The target is cystathionine beta-lyase from Vibrio, possibly just one domain of it: MGRNWIFAEQKGREMRLDAEANAFKDSAPVAVTPPFFSHDATLQSYFNKGWKSVSLCEIRLHIGLTHIDEEQDLLSKIRRFRECLSQSLR

The starting minibinder: GPSREERLGLARQFFTEEGLREARRSAERMSEELRRRALRALAELIRELFGLSDAEVASLVEEARRSARNSVEAIVKFYELGRRQFAEMAASQ

Modelled complex:
Amino acid sequence: MGRNWIFAEQKGREMRLDAEANAFKDSAPVAVTPPFFSHDATLQSYFNKGWKSVSLCEIRLHIGLTHIDEEQDLLSKIRRFRECLSQSLR
Amino acid sequence: GPSREERLGLARQFFTEEGLREARRSAERMSEELRRRALRALAELIRELFGLSDAEVASLVEEARRSARNSVEAIVKFYELGRRQFAEMAASQ
């Protein structure tokens, strides 16, 4: 479990969330295929894992936090995050 | 339950500098009763995100309360403790 593998996976997750937020702004779909990240096949595989691991709930949270149309009430925010944690059981 | 990566992802979205500022502003608008509810709810979220025991969480809540000048600062301090927990979890792999 190298530092590079963790970095690649995290980058995949980050880029997925960025892509979804940009697509939301443009009312466009996000491509299913993960983008190119590295010529190193192992690093690309971890990046792809990260990209594919982002849940719909995480995407909705990210978009809501990025586009300030939603209320900023701390109790409501905590509730939404806890709902995402519980949904991972599905 | 949720995977380590899912928990880290959610913690990363929640425990930001902007999130801390928003939590402070939100807490400032609350009654004392709502602040107690908010601190309790935040403690539950931190327990779930980081896999802490009830005792570990209770200890962190008490630390925040003892070090804080008022109930708003207790929430802010506890949020900061959560940010520290996230940094430790993120660094452990």

Every structure and binding outcome here is a computer prediction, and none has been measured in an experiment.

What happens when the binder's first helix takes Arg12Lys and Phe14Asp? Predicted binding is sharply reduced, and the variant is dropped. It cannot be placed reliably on the target at all. Arg12 only grazes the target's Gln10 and Glu14, whereas Phe14 lies against its Lys77, Ile78 and Phe81. Putting a charge on that largely greasy surface is the likelier cause, though the two mutations are not tested separately.

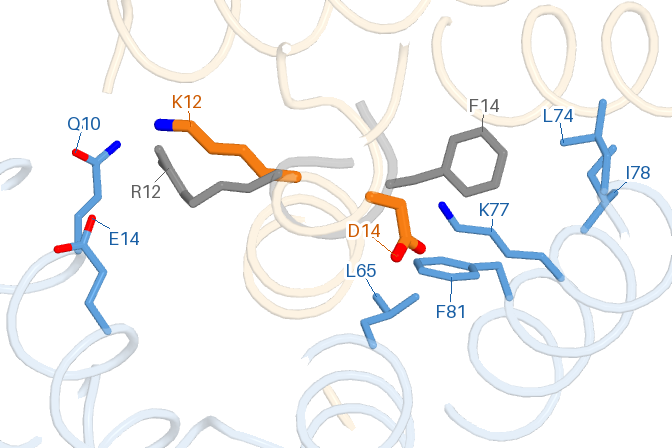
Phe14Asp and Arg12Lys, laid onto the earlier design's pose near target Gln10, Glu14, Lys77, Ile78 and Phe81, with old side chains gray, new ones orange and target residues blue. These views use one predicted model apiece and draw its polar contacts as dashes; a bond that most other predictions lack is treated as absent in the text.

How do Arg37Glu and Ala41Glu fare in the third helix? The variant is predicted to bind more tightly and becomes the incumbent. Arg37 hardly reaches the target's Leu75, and Ala41 touches Ile78. Both new glutamates rest on Leu75 and form salt bridges with target Arg79, and Glu41 also pairs with Arg82. Binder Ala38 loses its Leu75 contact, while the backbone of Glu5 gains a hydrogen bond to target Arg13. Matching the arginines with acids probably explains the gain, but the credit belongs to the pair.

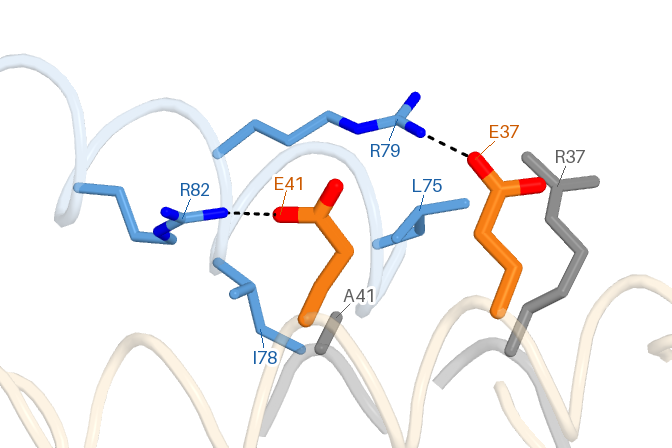
Ala41Glu and Arg37Glu with target Leu75, Ile78, Arg79 and Arg82.

What about Gln13Met, in the first helix? Computed binding goes up, and Met13 is carried forward. The glutamine touches the target's His62 and Phe81 and hydrogen-bonds to the His62 backbone. Methionine gives up that bond but keeps both neighbours, and extends to Leu17, Glu58 and Leu65. A flexible, nonpolar side chain filling this site seems to be worth more than the hydrogen bond.

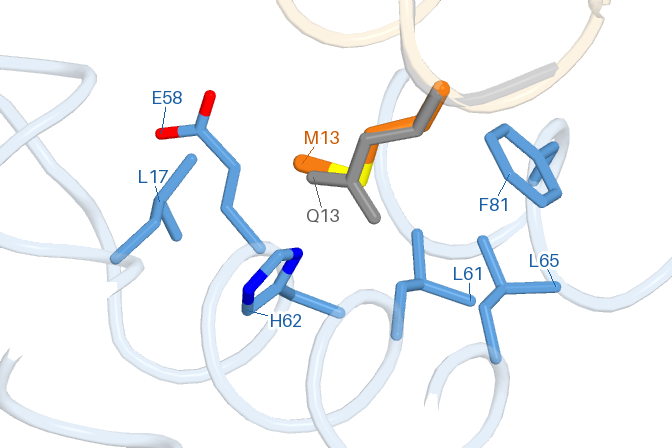
Gln13Met among target Leu17, Glu58, His62, Leu65 and Phe81.

What do Leu34Met and Leu42Gln do? Predicted binding is unchanged, so the incumbent stays. Leu34 only brushes the target's Leu75, and methionine finds no lasting partner. In the third helix, Gln42 sits against target Ile78 as the leucine does, suggesting that this contact tolerates some polarity. A salt bridge from binder Arg25 to target Glu71 also disappears, at no evident cost.

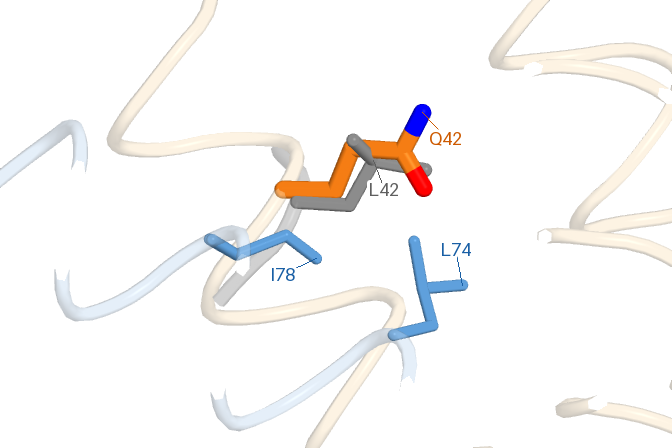
Leu42Gln beside target Leu74 and Ile78.

And Met13Lys with Phe14Met, side by side in the first helix? This variant is predicted to bind more weakly and is set aside. Lys13 still meets the target's His62, Leu65 and Phe81 but lets go of Leu17 and Glu58. Met14 keeps Lys77 and Phe81 but loses Ile78. Both positions cover less of the hydrophobic surface, and either could be responsible.

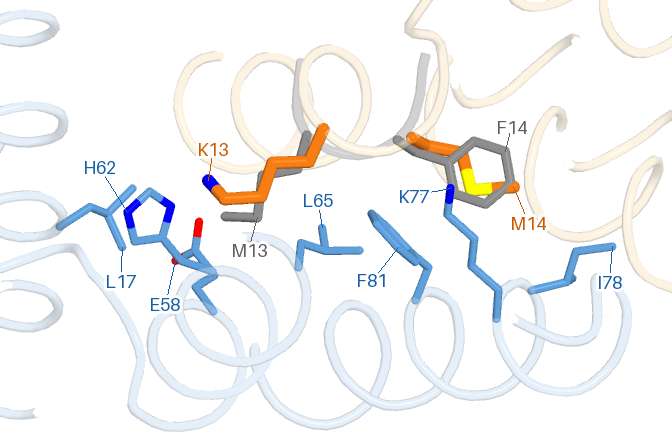
Met13Lys and Phe14Met with target Leu17, Glu58, His62, Leu65, Lys77, Ile78 and Phe81.

How does the second helix respond to Arg29Tyr? Computed binding goes down, and the arginine is kept. Arg29 forms a salt bridge with Glu71 in a target loop, while the uncharged tyrosine makes no persistent contact. Losing a positive charge near this acidic loop is a plausible reason.

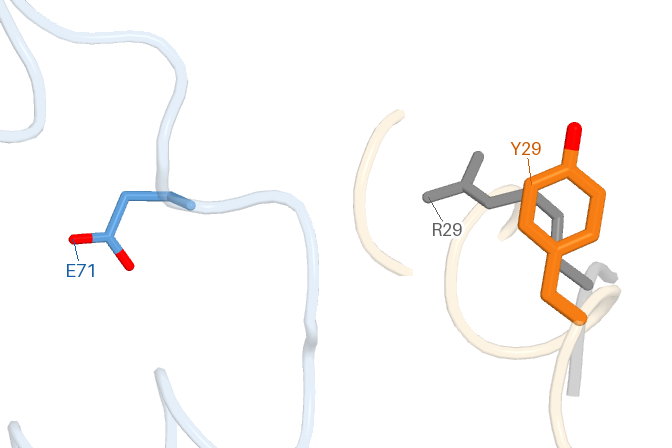
Arg29Tyr near target Glu71.

What if the mutations are Arg29Lys and Glu41Asp? Predicted binding holds level, and neither is adopted. Asp41, though shorter than glutamate, preserves the contact with target Leu75 and the bridges to Arg79 and Arg82. Lys29 has no stable partner, and binder Arg25 loses Glu71 too. So a broken bridge cannot by itself explain the tyrosine result. General positive charge at position 29 may matter more than a specific pairing.

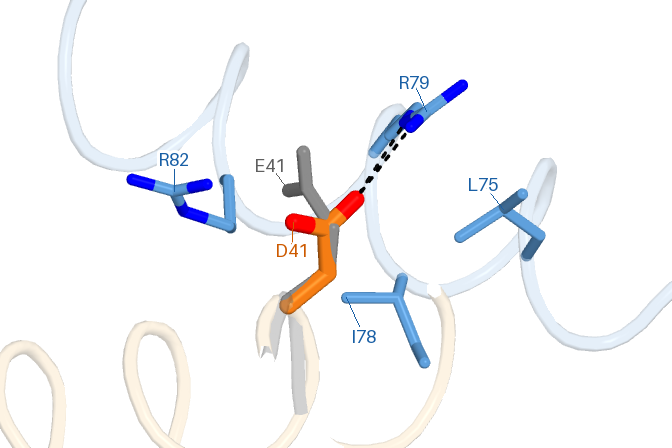
Glu41Asp with target Leu75, Ile78, Arg79 and Arg82.

What comes of Glu41Lys and Glu48Lys in the third helix? Predicted binding is reduced, and the incumbent stands. Glu41's bridges to target Arg79 and Arg82 vanish, as does Glu48's to Arg82. Lys41 lies on Ile78 with its charge close to Arg82, and Lys48 just skims Leu85. Binder Glu37 also loses Leu75 and Arg79, and Glu44 loses Arg82. Repulsion appears to unsettle this whole acidic stretch.

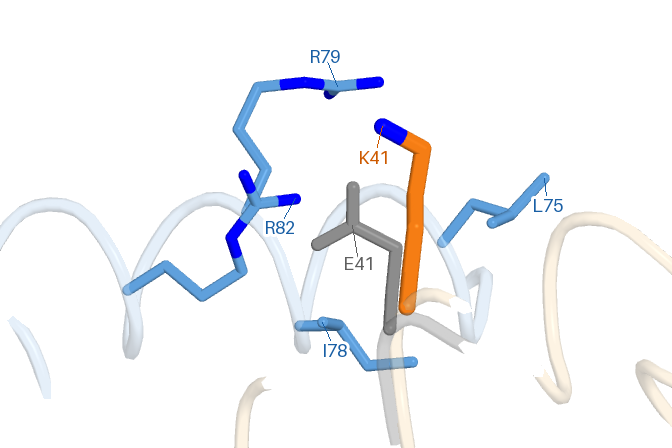
Glu41Lys facing target Leu75, Ile78, Arg79 and Arg82.

Near the binder's N-terminus, what is the effect of Gly1Pro and Glu5Ala? Computed binding stays about the same, and the variant is not kept. Position 1 grazes the target's Leu89 either way. Glu5 lies against the like-charged target Glu9; alanine removes that contact and shows a backbone hydrogen bond to Arg13, which needs no particular side chain. The apparent repulsion may be too mild to matter.

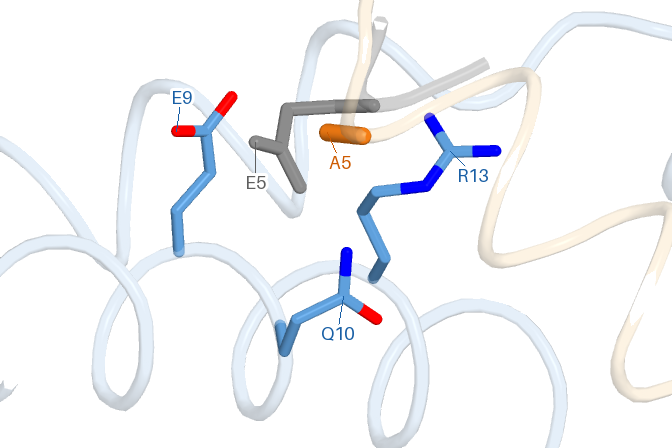
Glu5Ala near target Glu9, Gln10 and Arg13.

How about Glu6Gln in the first helix with Glu18Lys in the second? Predicted binding is improved, and both mutations enter the incumbent. Glu6 sits near the target's Glu58, acid beside acid, whereas neutral Gln6 makes only light contact with Arg13, Ser53, Glu58 and Ser88. Glu18 has no regular partner, but Lys18 forms a salt bridge with target Asp69. Relieved repulsion, the new attraction or both could account for the gain.

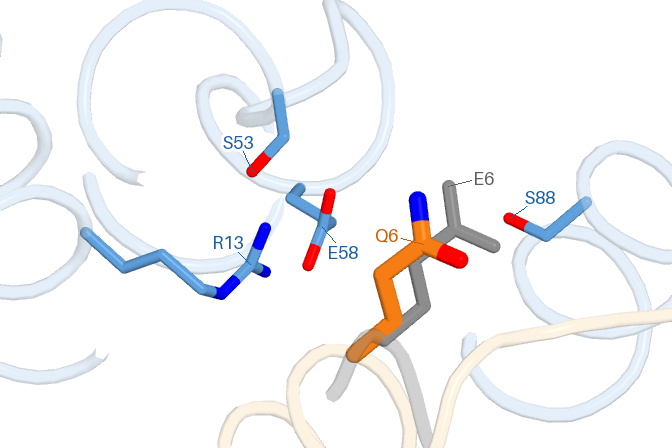
Glu6Gln with target Arg13, Ser53, Glu58 and Ser88.

What does Glu5Ala do alongside Leu42Phe? The pair leaves predicted binding where it was and is passed over. Ala5 again removes the like-charge contact, only brushing target Glu9 and Arg13. Phe42 leans on target Ile78 just as leucine does, so the larger ring finds no new partner.

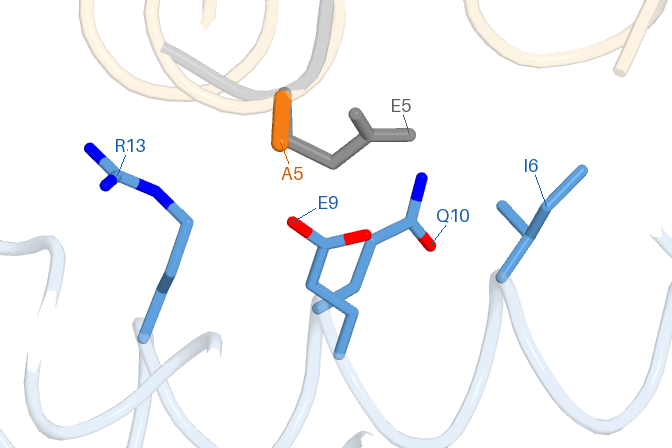
Glu5Ala near target Ile6, Glu9, Gln10 and Arg13.

What follows from Glu37Ser alone, in the third helix? Predicted binding is unchanged, and the incumbent keeps its glutamate. Serine loses the bridge to target Arg79 and scarcely reaches Leu75, while binder Glu41 settles against Arg79. The acid at 37 thus looks dispensable when Glu41 is present. The earlier gain may have come from adding Glu41, removing Arg37, or both.

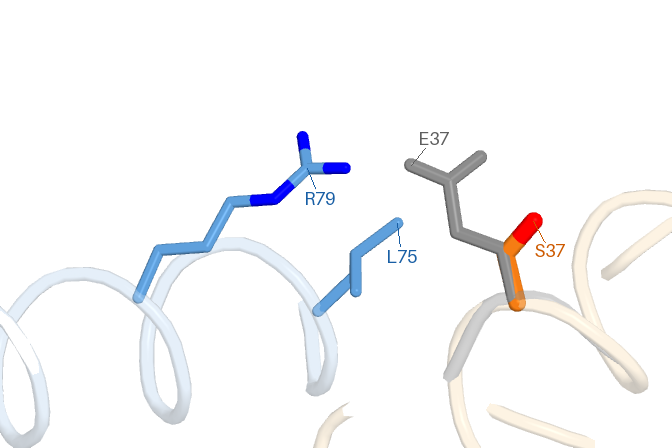
Glu37Ser beside target Leu75 and Arg79.

Where do Ala23Gly and Glu44Asp leave the design? Computed binding shows no real change, so neither is carried forward. In the second helix, glycine gives up most of alanine's contact with target Leu74. In the third, Asp44 keeps the contact with target Arg82 and adds a salt bridge to it. Binder Glu41 comes to rest on Arg79, but binder Arg47 now sits near the like-charged Arg82. Small gains and losses may cancel.

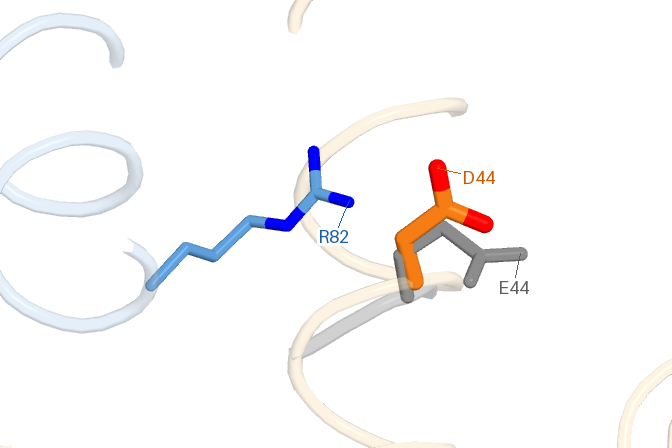
Glu44Asp next to target Arg82.

What happens with Phe14Pro and Ser26Asn? The variant is predicted to bind far more weakly and is discarded. Pro14 retains target Phe81 but loses Lys77 and Ile78, and proline can also distort a helix. Asn26 still touches target Leu74, though its hydrogen bond moves from that residue's backbone to the backbone of Gln72. Leu74 leaves binder Ala23 and meets binder Met30, Ile75 and Tyr79, suggesting a shifted fit. Losing Phe14 is the main suspect, although Asn26 may contribute.

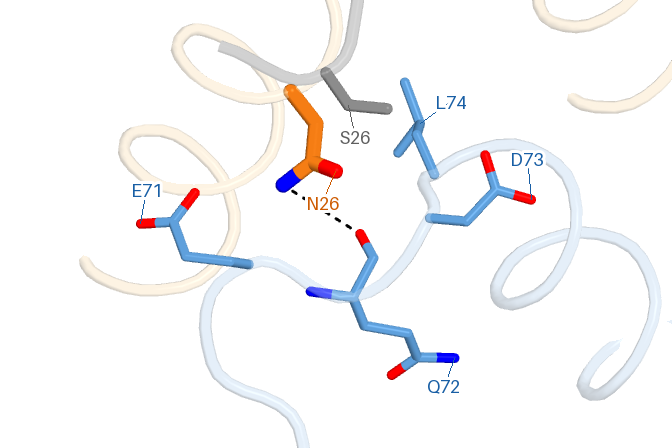
Ser26Asn by target Glu71, Gln72, Asp73 and Leu74.

How does the third helix take Glu37Val with Leu42Phe? Predicted binding is essentially the same, and the incumbent remains. Val37 gives up the salt bridge and only skims target Leu75 and Arg79, with binder Glu41 again settling against Arg79. Phe42 keeps the usual contact with target Ile78. Both positions appear permissive.

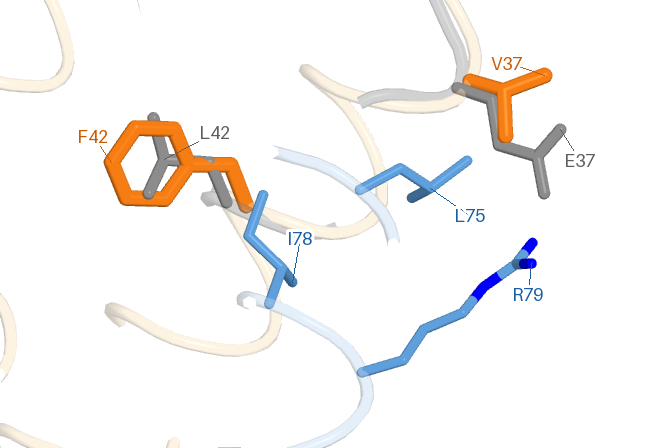
Glu37Val and Leu42Phe with target Leu75, Ile78 and Arg79.

What about Leu8Phe and Glu22Asp, in the first and second helices? Computed binding is steady, and the variant goes no further. Leucine and phenylalanine alike just graze the target's Gln10, and shortening Glu22 removes a faint contact with target Lys77. Binder Gln93 picks up a hydrogen bond to Gln10. These sites are probably too peripheral to have much effect.

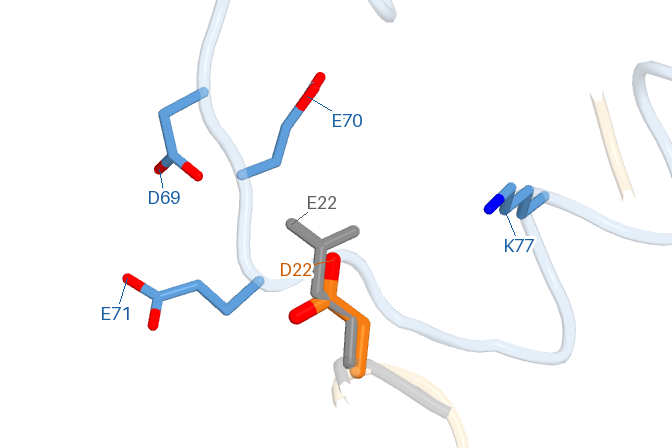
Glu22Asp near target Asp69, Glu70, Glu71 and Lys77.

What is the result of Pro2Gln and Ser26Ile? Predicted binding is unaltered, so the incumbent is retained. Near the N-terminus, Gln2 touches target Leu85 and Leu89 as proline does. Ile26 cannot make serine's hydrogen bond to the target's Leu74 backbone, but lies against Glu71, Gln72 and Leu74. Binder Glu22 gains a hydrogen bond to the Glu71 backbone, and Arg25 a bridge to Glu70. The serine's bond seems replaceable by other contacts with this loop.

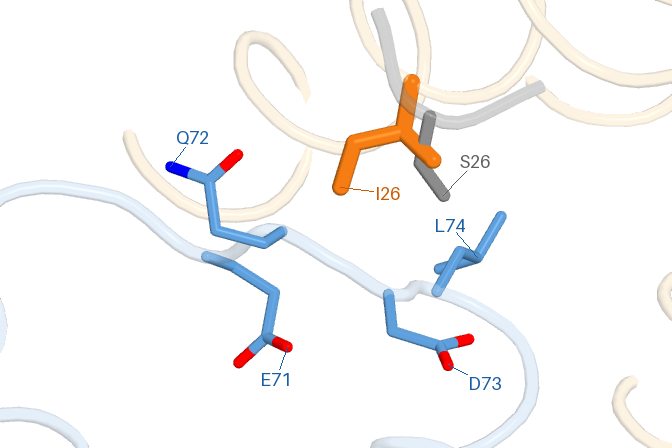
Ser26Ile against target Glu71, Gln72, Asp73 and Leu74.

How do Glu5Lys and Leu10Phe fare in the first helix? Computed binding goes down, and both are left out. Lys5 touches target Glu9 without the like-charge pairing, but forms no salt bridge. Phe10 keeps leucine's contacts with target Phe81, Cys84 and Leu85 and adds Glu58 and Leu61, while binder Met13 loses Leu17. The ring may crowd the methionine despite touching more of the target, though Lys5 cannot be ruled out.

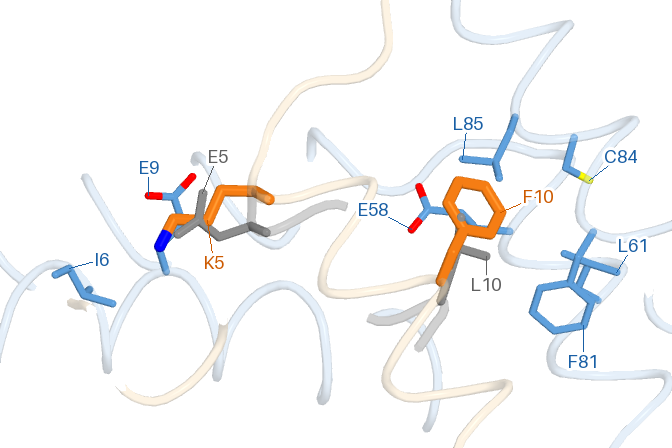
Leu10Phe and Glu5Lys with target Glu9, Glu58, Leu61, Phe81, Cys84 and Leu85.

The best design carries Glu6Gln, Gln13Met, Glu18Lys, Arg37Glu and Ala41Glu. It has a confidently modelled interface and is predicted to bind far more tightly than the starting design.

Its sequence: GPSREQRLGLARMFFTEKGLREARRSAERMSEELRREALRELAELIRELFGLSDAEVASLVEEARRSARNSVEAIVKFYELGRRQFAEMAASQ

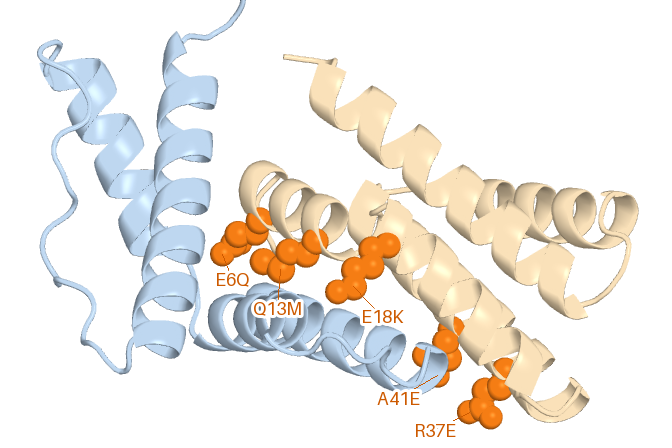
The whole final complex, with the target pale blue, the binder pale orange and the side chains that differ from the start as orange spheres.

For this target, the predictions favor a well-fitted hydrophobic centre. Binder Leu10, Met13 and Phe14 gather around target Phe81, with methionine reaching toward Leu17 and Leu65 and phenylalanine covering Ile78. Binder Leu45 and Leu49, never varied, extend the patch over Ile78, Phe81 and Leu85. Every variant that replaces Phe14 has reduced predicted binding, though always with a second mutation present. Lysine at 13 and a bulkier ring at 10 also appear only in variants predicted to bind more weakly.

Around that centre, the predictions favor complementary charge. The target's Arg79 and Arg82 suit acids on the third helix, with glutamate or aspartate at 41 and Glu48 alongside, and lysines there are best avoided. The target loop bearing Asp69 and Glu71 suits positive residues on the second helix, such as Lys18 and arginine or lysine at 29. A neutral residue at 6 avoids an acid next to target Glu58. Binder positions 37 and 42, along with the N-terminal tip, accept varied side chains with little change in computed binding.